# Tuning a nanobody against a carrier domain-containing protein

The target is a carrier domain-containing protein from Actinomycetes.

Target sequence: MSAESTTREQIASVTAEYLATELKISADGISGADALRDLPGADSMKLLRVVSKLERQWDVEFEDEAIFAVKTVDELVALVEKSVGGDLAKS

Starting nanobody, numbered sequentially along the chain: EVQLVESGGGLVKPGGSLRLSCAASGFTIGRYLSFWFRQAPGKEREFVSAITPLGGTFYADSVKGRFTISRDNAKNSLYLQMNSLRAEDTAVYYCVTSIEYGGTTRDYWGQGTLVTVSS

Predicted starting complex, target first:
Amino acid sequence: MSAESTTREQIASVTAEYLATELKISADGISGADALRDLPGADSMKLLRVVSKLERQWDVEFEDEAIFAVKTVDELVALVEKSVGGDLAKS
Amino acid sequence: EVQLVESGGGLVKPGGSLRLSCAASGFTIGRYLSFWFRQAPGKEREFVSAITPLGGTFYADSVKGRFTISRDNAKNSLYLQMNSLRAEDTAVYYCVTSIEYGGTTRDYWGQGTLVTVSS
């Protein structure tokens, strides 16, 4: 739980902040169980801007199929963690 | 001056193919998130596809498997290859790029190119 827990916590925090900034809502108002499409102010352009920022932040490239399958905030965090964790495990 | 100019629209029969182009000027298109959006008569604008600076591509369910977004950084251009066209694909198609200035994002839209899918 130590290093991976810390990395997941960072990913969750950054993801919530990017969503909050993009949608102009409080990060405290974002729950992991929330459906991304149901967040106040969400639309495809805003959500993809968040995805693009996450790619840049962690230097990862998400697959369309994987992003398309993501429905909740927790699922997005898990996808980022999987992408980052794989890279970190190999370096 | 930032400009996006779409071209390649036209009349095509169902099942046909068409390739849209978007020439960017005043900025480097590969540095920013770019989109294709479309607007059918009497409808709101609809997301079609996106490509990120790192090359990640995304598609609306309605076009997945039929449309392919791509970018040519040497020509500073964005493309949309549209295959297996259907009547419901009839719309004005817009090239859009989100450019970041410090902490602010500005969305730049092209003029649009009309695609008509009809028998």

All structures and changes in binding described here are computed predictions, not measurements.

## 1. What do R31D and D107N do together?

The binder's R31, in the CDR1 loop, grazes target R56. Its D107, in CDR3, lies against target M45 and forms a salt bridge with R49.

Result: Predicted binding is stronger, and both substitutions are kept. D31 makes a backbone hydrogen bond to target R56, N107 hydrogen-bonds to target R49, and binder T105 now rests on R49 too. Removing a positive charge near R56 may help, but neither substitution is tested alone.

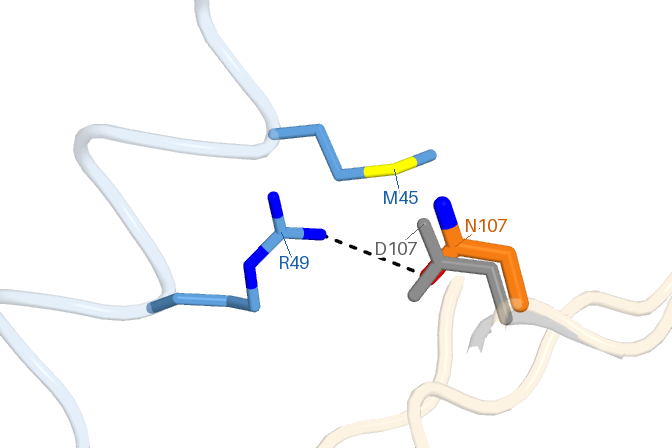
D107N beside target M45 and R49, with the old side chain in gray, the new one in orange and target residues in blue. Here and below, any dashes link polar atoms that lie close in one sampled model; the description keeps to bonds found in a majority of the models.

## 2. How does F58N change things?

Binder F58, in CDR2, sits against target L48, V51, D64 and I67. Asparagine is smaller and polar.

Result: The design scores far below the best design so far, and no reliable binding pose emerges. The aromatic ring probably covers a largely hydrophobic patch that an amide cannot.

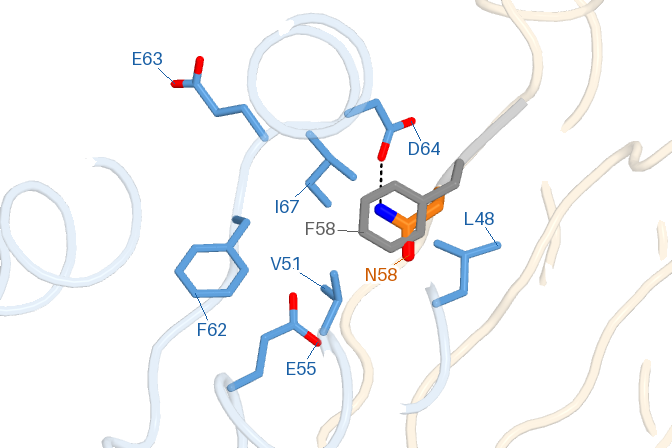
F58N among target L48, V51, D64, I67 and their neighbors.

## 3. What follows from S98F?

The binder's small S98, in CDR3, only brushes target R49. Phenylalanine puts a large ring in its place.

Result: Predicted binding is much weaker. The nanobody cannot be placed with confidence, which suggests there is too little room for a ring here.

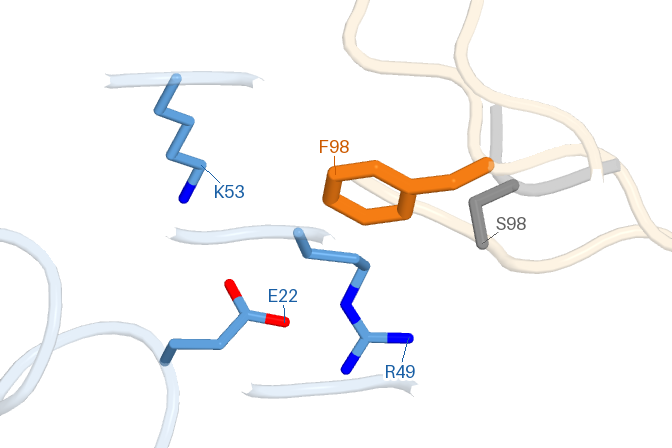
S98F near target E22, R49 and K53.

## 4. What is the effect of T52E?

In CDR2, binder T52 touches target S52 and E55 and hydrogen-bonds to the latter. Glutamate is longer and negatively charged.

Result: This design scores below the best design so far. E52 lies close to target E55, so repulsion likely replaces the hydrogen bond. Binder V96 gains contact with target M45, but D31 loses its bond to target R56, and L54 comes away from target E55 and D59.

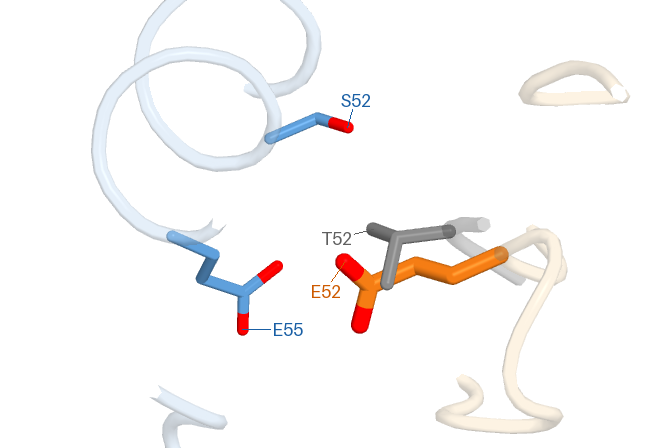
T52E next to target S52 and E55.

## 5. How do P53K and L54K fare?

Both CDR2 residues become lysine. Binder P53 leans on target R56, and binder L54 on target E55 and D59.

Result: Predicted binding is far weaker, with no dependable pose. Although the acidic target residues might seem to invite lysine, K53 could repel target R56, and losing proline could loosen the loop. The two effects cannot be told apart from that of L54K.

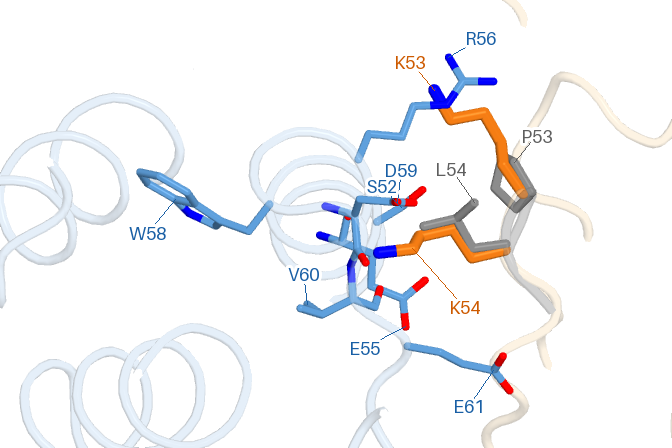
P53K and L54K laid onto the earlier design's pose, near target E55, R56, D59 and E61.

## 6. What happens with L33W and Y59N?

Binder L33, in CDR1, nestles against target L48, R49 and S52. Binder Y59, in CDR2, makes a backbone hydrogen bond to target D64.

Result: The pair scores far below the best design so far, and the binding arrangement becomes uncertain. Tryptophan may be too bulky against the target helix, though Y59N could also contribute.

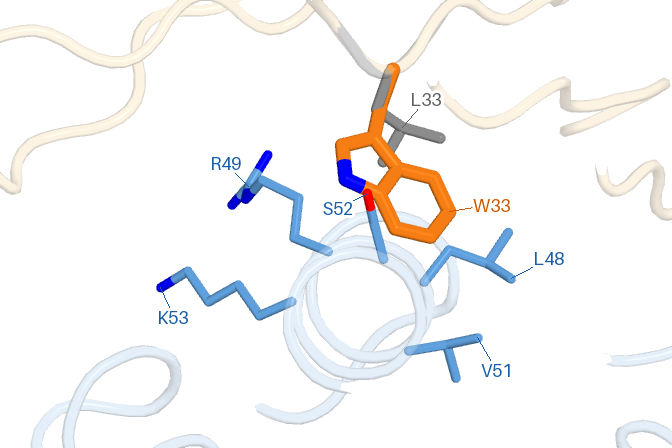
L33W laid onto the earlier design's pose, facing target L48, R49 and S52.

## 7. What does V96M do?

At the base of CDR3, binder V96 makes only glancing contact with target M45. Methionine has a longer reach.

Result: Predicted binding is weaker. M96 does settle against target M45, so the contacts do not explain the loss.

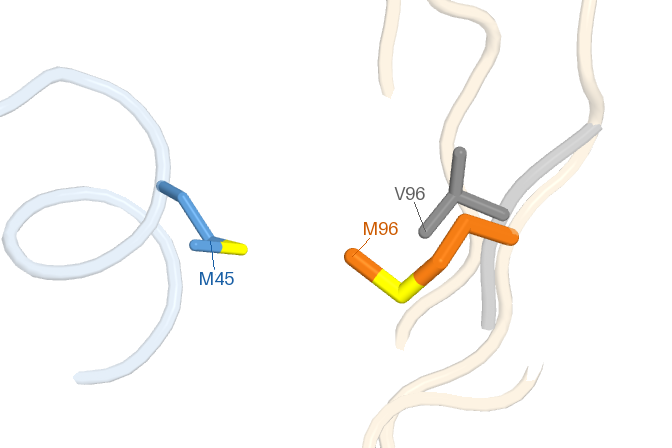
V96M beside target M45.

## 8. How does L54D compare?

Binder L54 rests against target E55 and D59. Aspartate swaps its hydrocarbon side chain for a short acidic one.

Result: The design falls far below the best design so far and yields no trustworthy pose. The likely cause is a negative charge placed on an already acidic surface, along with lost nonpolar contact.

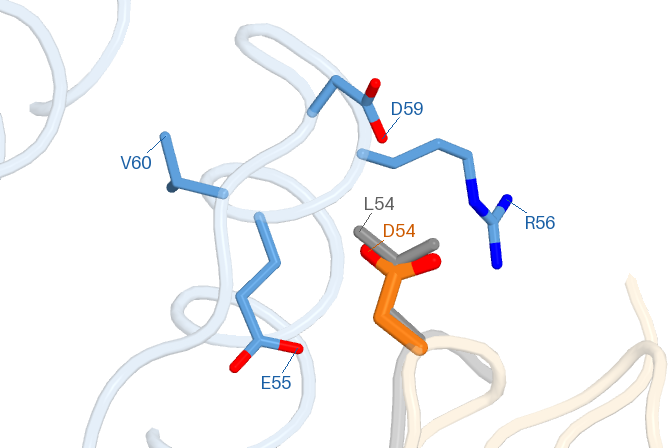
L54D near target E55, R56, D59 and V60.

## 9. What comes of P53W with T57K?

In CDR2, binder P53 contacts target R56, while binder T57 just reaches target D64.

Result: Binding is predicted to be weaker. W53 still lies on target R56, K57 forms no salt bridge with target D64, and binder L54 loses touch with target D59. The loop may have shifted, through either substitution.

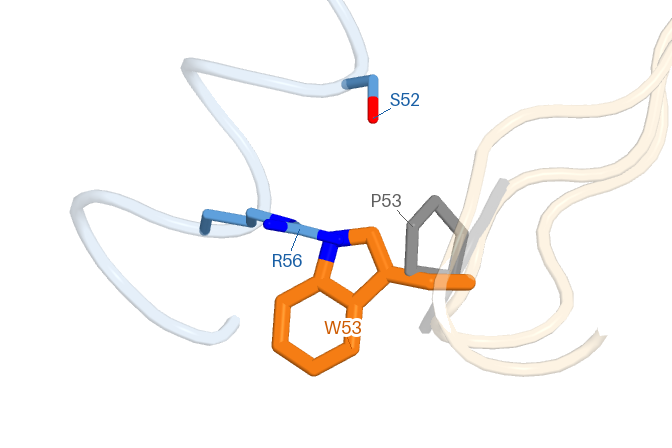
P53W alongside target S52 and R56.

## 10. What happens with L54V?

Binder L54, which touches target E55 and D59, now becomes valine, a shorter nonpolar residue.

Result: Predicted binding is much stronger, and L54V is carried forward. V54 keeps contact with target E55 and meets E61 in place of D59. A compact, uncharged side chain seems to fit better where the target's helix gives way to a loop.

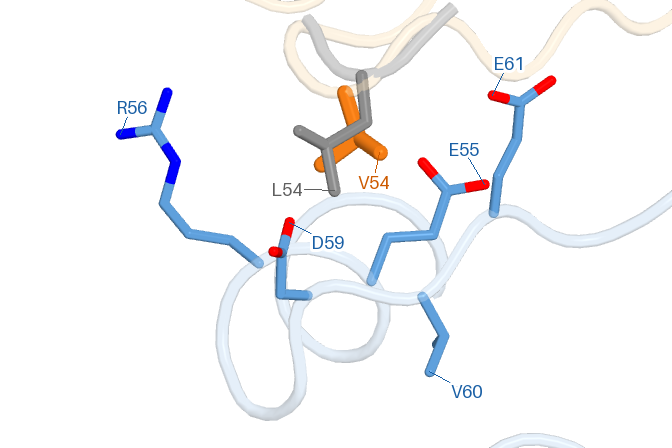
L54V with target E55, D59, E61 and nearby residues.

## 11. How does L33I fare?

In the best design so far, binder L33 lies against target L48 and R49. Isoleucine is the same size but branches closer to the backbone.

Result: This design scores above the best design so far and takes its place. I33 holds the existing contacts and adds target S52, which leucine also touched in earlier designs. Its shape probably follows the helix more closely.

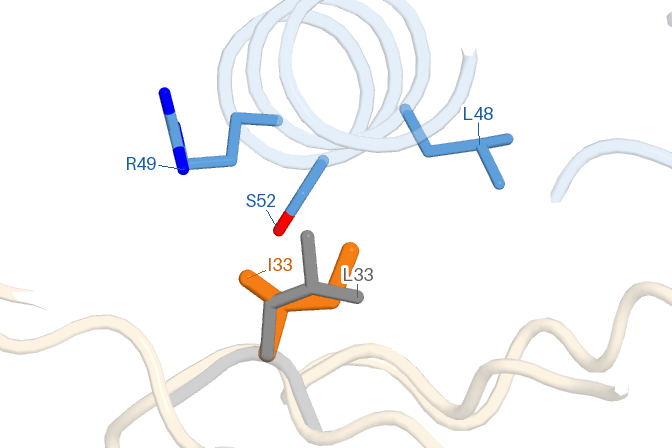
L33I against target L48, R49 and S52.

## 12. What is the effect of A50L?

Binder A50, in CDR2, scarcely reaches target L48. Leucine adds hydrophobic bulk.

Result: Predicted binding is far weaker, and no convincing complex forms. Alanine may occupy a space too tight for a larger residue.

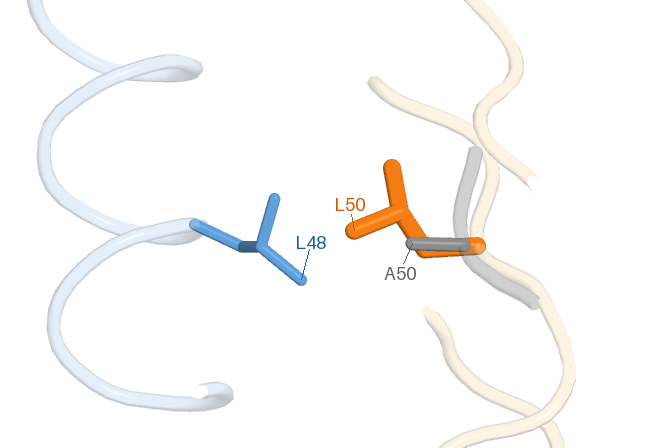
A50L near target L48.

## 13. And what about A50M?

The same binder alanine, in light contact with target L48, becomes methionine, which is unbranched and more flexible than leucine.

Result: It scores far below the best design so far, again without a reliable pose. Both larger residues behave alike, pointing to size as the likely problem.

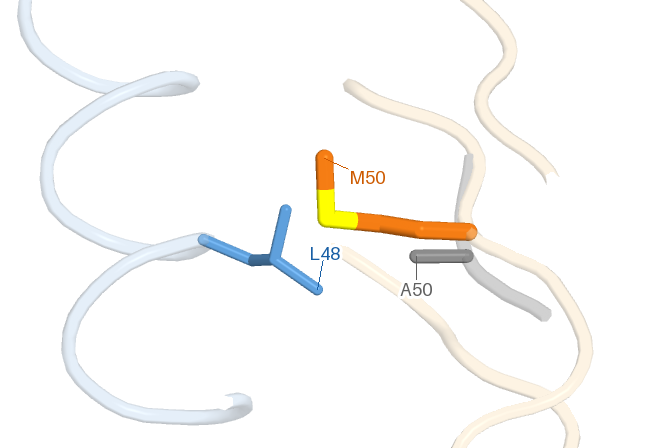
A50M near target L48.

## 14. What does G56S do?

Binder G56, in CDR2, skims target E55, E61 and F62. Serine adds a small side chain with a hydroxyl group.

Result: Predicted binding is about the same, and glycine stays. S56 hydrogen-bonds to target E55 and the backbone of F62. These bonds may only repay the cost of stripping water from the polar groups.

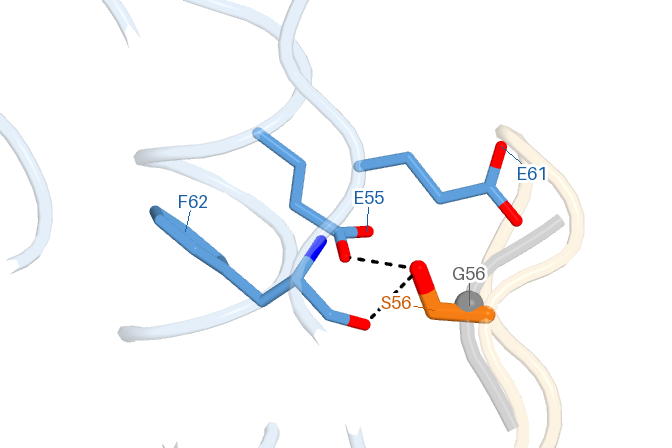
G56S beside target E55, E61 and F62.

## 15. How does T105D compare?

In CDR3, binder T105 rests on target R49. Aspartate brings a negative charge to that arginine.

Result: The design scores level with the best design so far and is not kept. D105 forms salt bridges with target R49 and K53 but sits near the negative E22. Binder E100 switches its salt bridge from target K53 to R56, and binder K64 gains one with target E65. The attractions and the repulsion may roughly cancel.

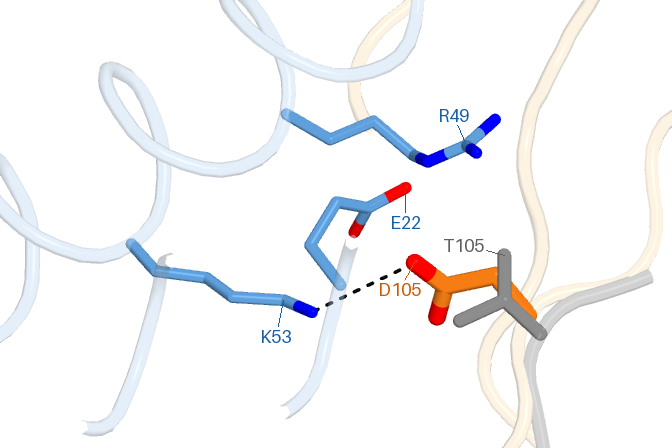
T105D among target E22, R49 and K53.

## 16. What do I29L and G56S do together?

Binder I29, in CDR1, has no consistent contact with the target. Binder G56 lightly touches target E55, E61 and F62.

Result: There is little change in predicted binding, and neither substitution is retained. S56 again bonds to target E55 and the F62 backbone, while L29 stays out of the interface. Since G56S alone is neutral, I29L appears neutral too.

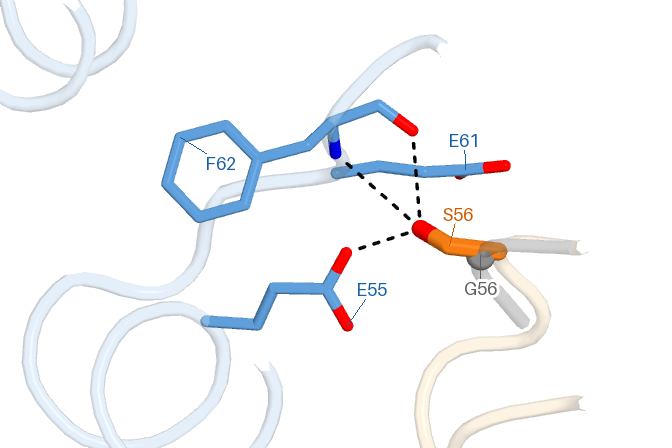
G56S, from the paired design, with target E55, E61 and F62.

## 17. What follows from G102Y?

Binder G102, in CDR3, makes no lasting contact with the target. Tyrosine gives it a large aromatic side chain.

Result: Predicted binding is essentially unchanged, so glycine remains. Y102 finds no stable partner either, which probably explains why its bulk matters so little.

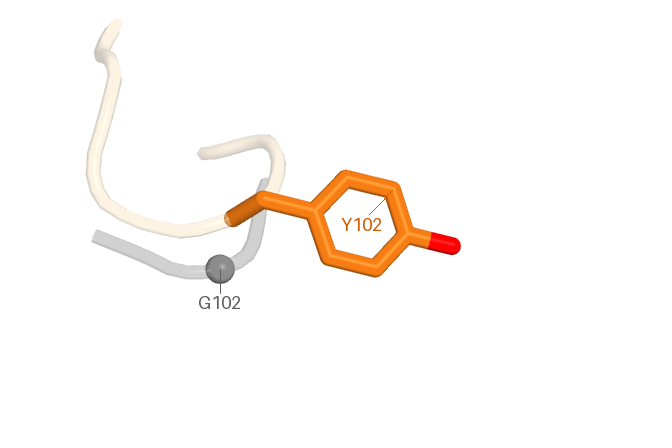
G102Y, with no target residue close enough to draw.

## 18. How does G30S fare?

Binder G30, in CDR1, does not regularly touch the target. Here it becomes serine.

Result: The design roughly ties the best design so far and is set aside. S30 also lacks a steady contact, so its hydroxyl presumably has little to offer.

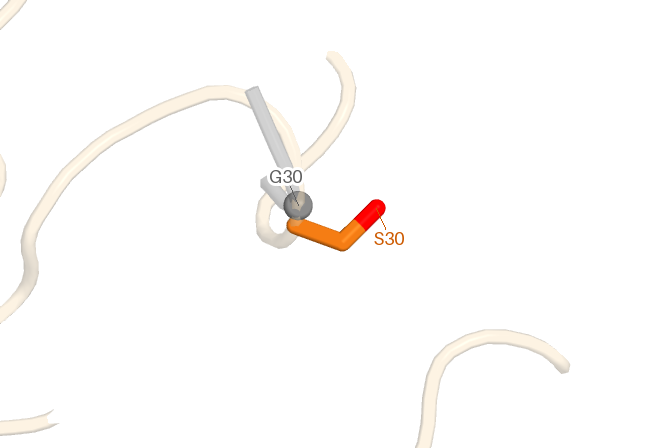
G30S, with no target residue near enough to show.

## 19. What happens with F58P?

Binder F58 now contacts target L48, V51, F62, D64, I67 and F68. Proline is nonpolar too, but smaller, and it constrains the backbone.

Result: Predicted binding is much weaker. P58 reaches only target L48 and F68. Binder T57 gains hydrogen bonding to target D64, while binder Y59 and K64 lose their links to it. As with F58N, losing the ring's broad coverage is the likely cause.

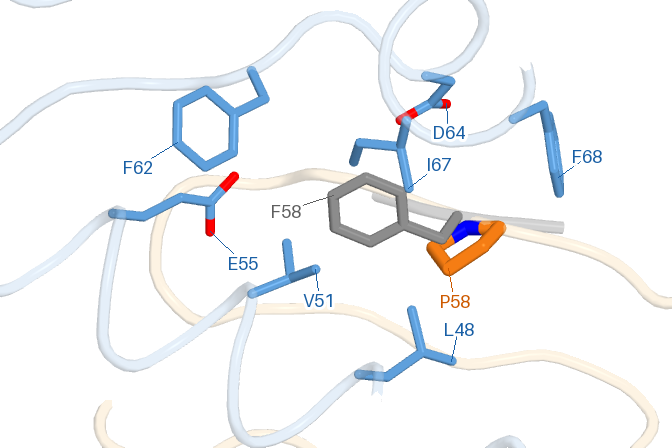
F58P among target L48, V51, F62, D64, I67 and F68.

## What does this target want from a binder?

The best design overall carries R31D, L33I, L54V and D107N. It scores far above the starting nanobody, and its interface is predicted with confidence.

Final sequence: EVQLVESGGGLVKPGGSLRLSCAASGFTIGDYISFWFRQAPGKEREFVSAITPVGGTFYADSVKGRFTISRDNAKNSLYLQMNSLRAEDTAVYYCVTSIEYGGTTRNYWGQGTLVTVSS

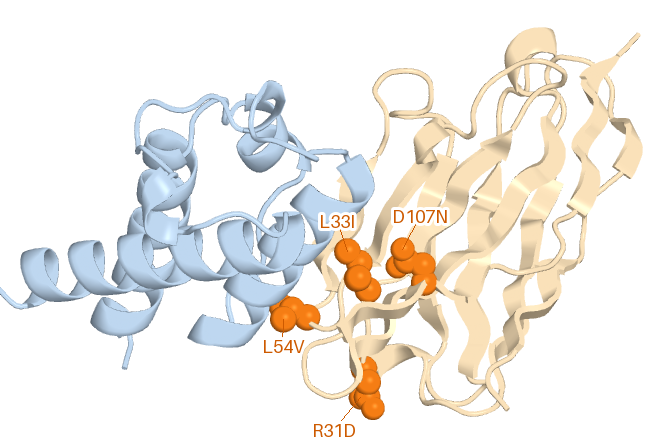
The final complex, with the target in pale blue, the binder in pale orange and the side chains that differ from the start as orange spheres.

The predictions favor a hydrophobic core around target M45 and L48. Binder position 58 appears to need a broad ring such as phenylalanine, and isoleucine suits position 33 better than leucine. Binder F35 and the framework residues F37, F47 and W109 complete this core, though none is varied here.

Along the target's acidic stretch, the predictions favor compact, uncharged binder residues: threonine at 52 to hydrogen-bond with target E55, proline at 53 and valine at 54. On the basic side, the binder's polar S98, T105 and N107 surround target R49, and its E100 pairs with target K53. D31 and N107 are supported only as a pair.

The predictions disfavor acidic residues at binder positions 52 and 54, and added bulk at 50, 96 and 98, where light contact need not mean spare room. Extra hydrogen bonds at 56, salt bridges at 105 and substitutions outside the interface leave predicted binding about where it was.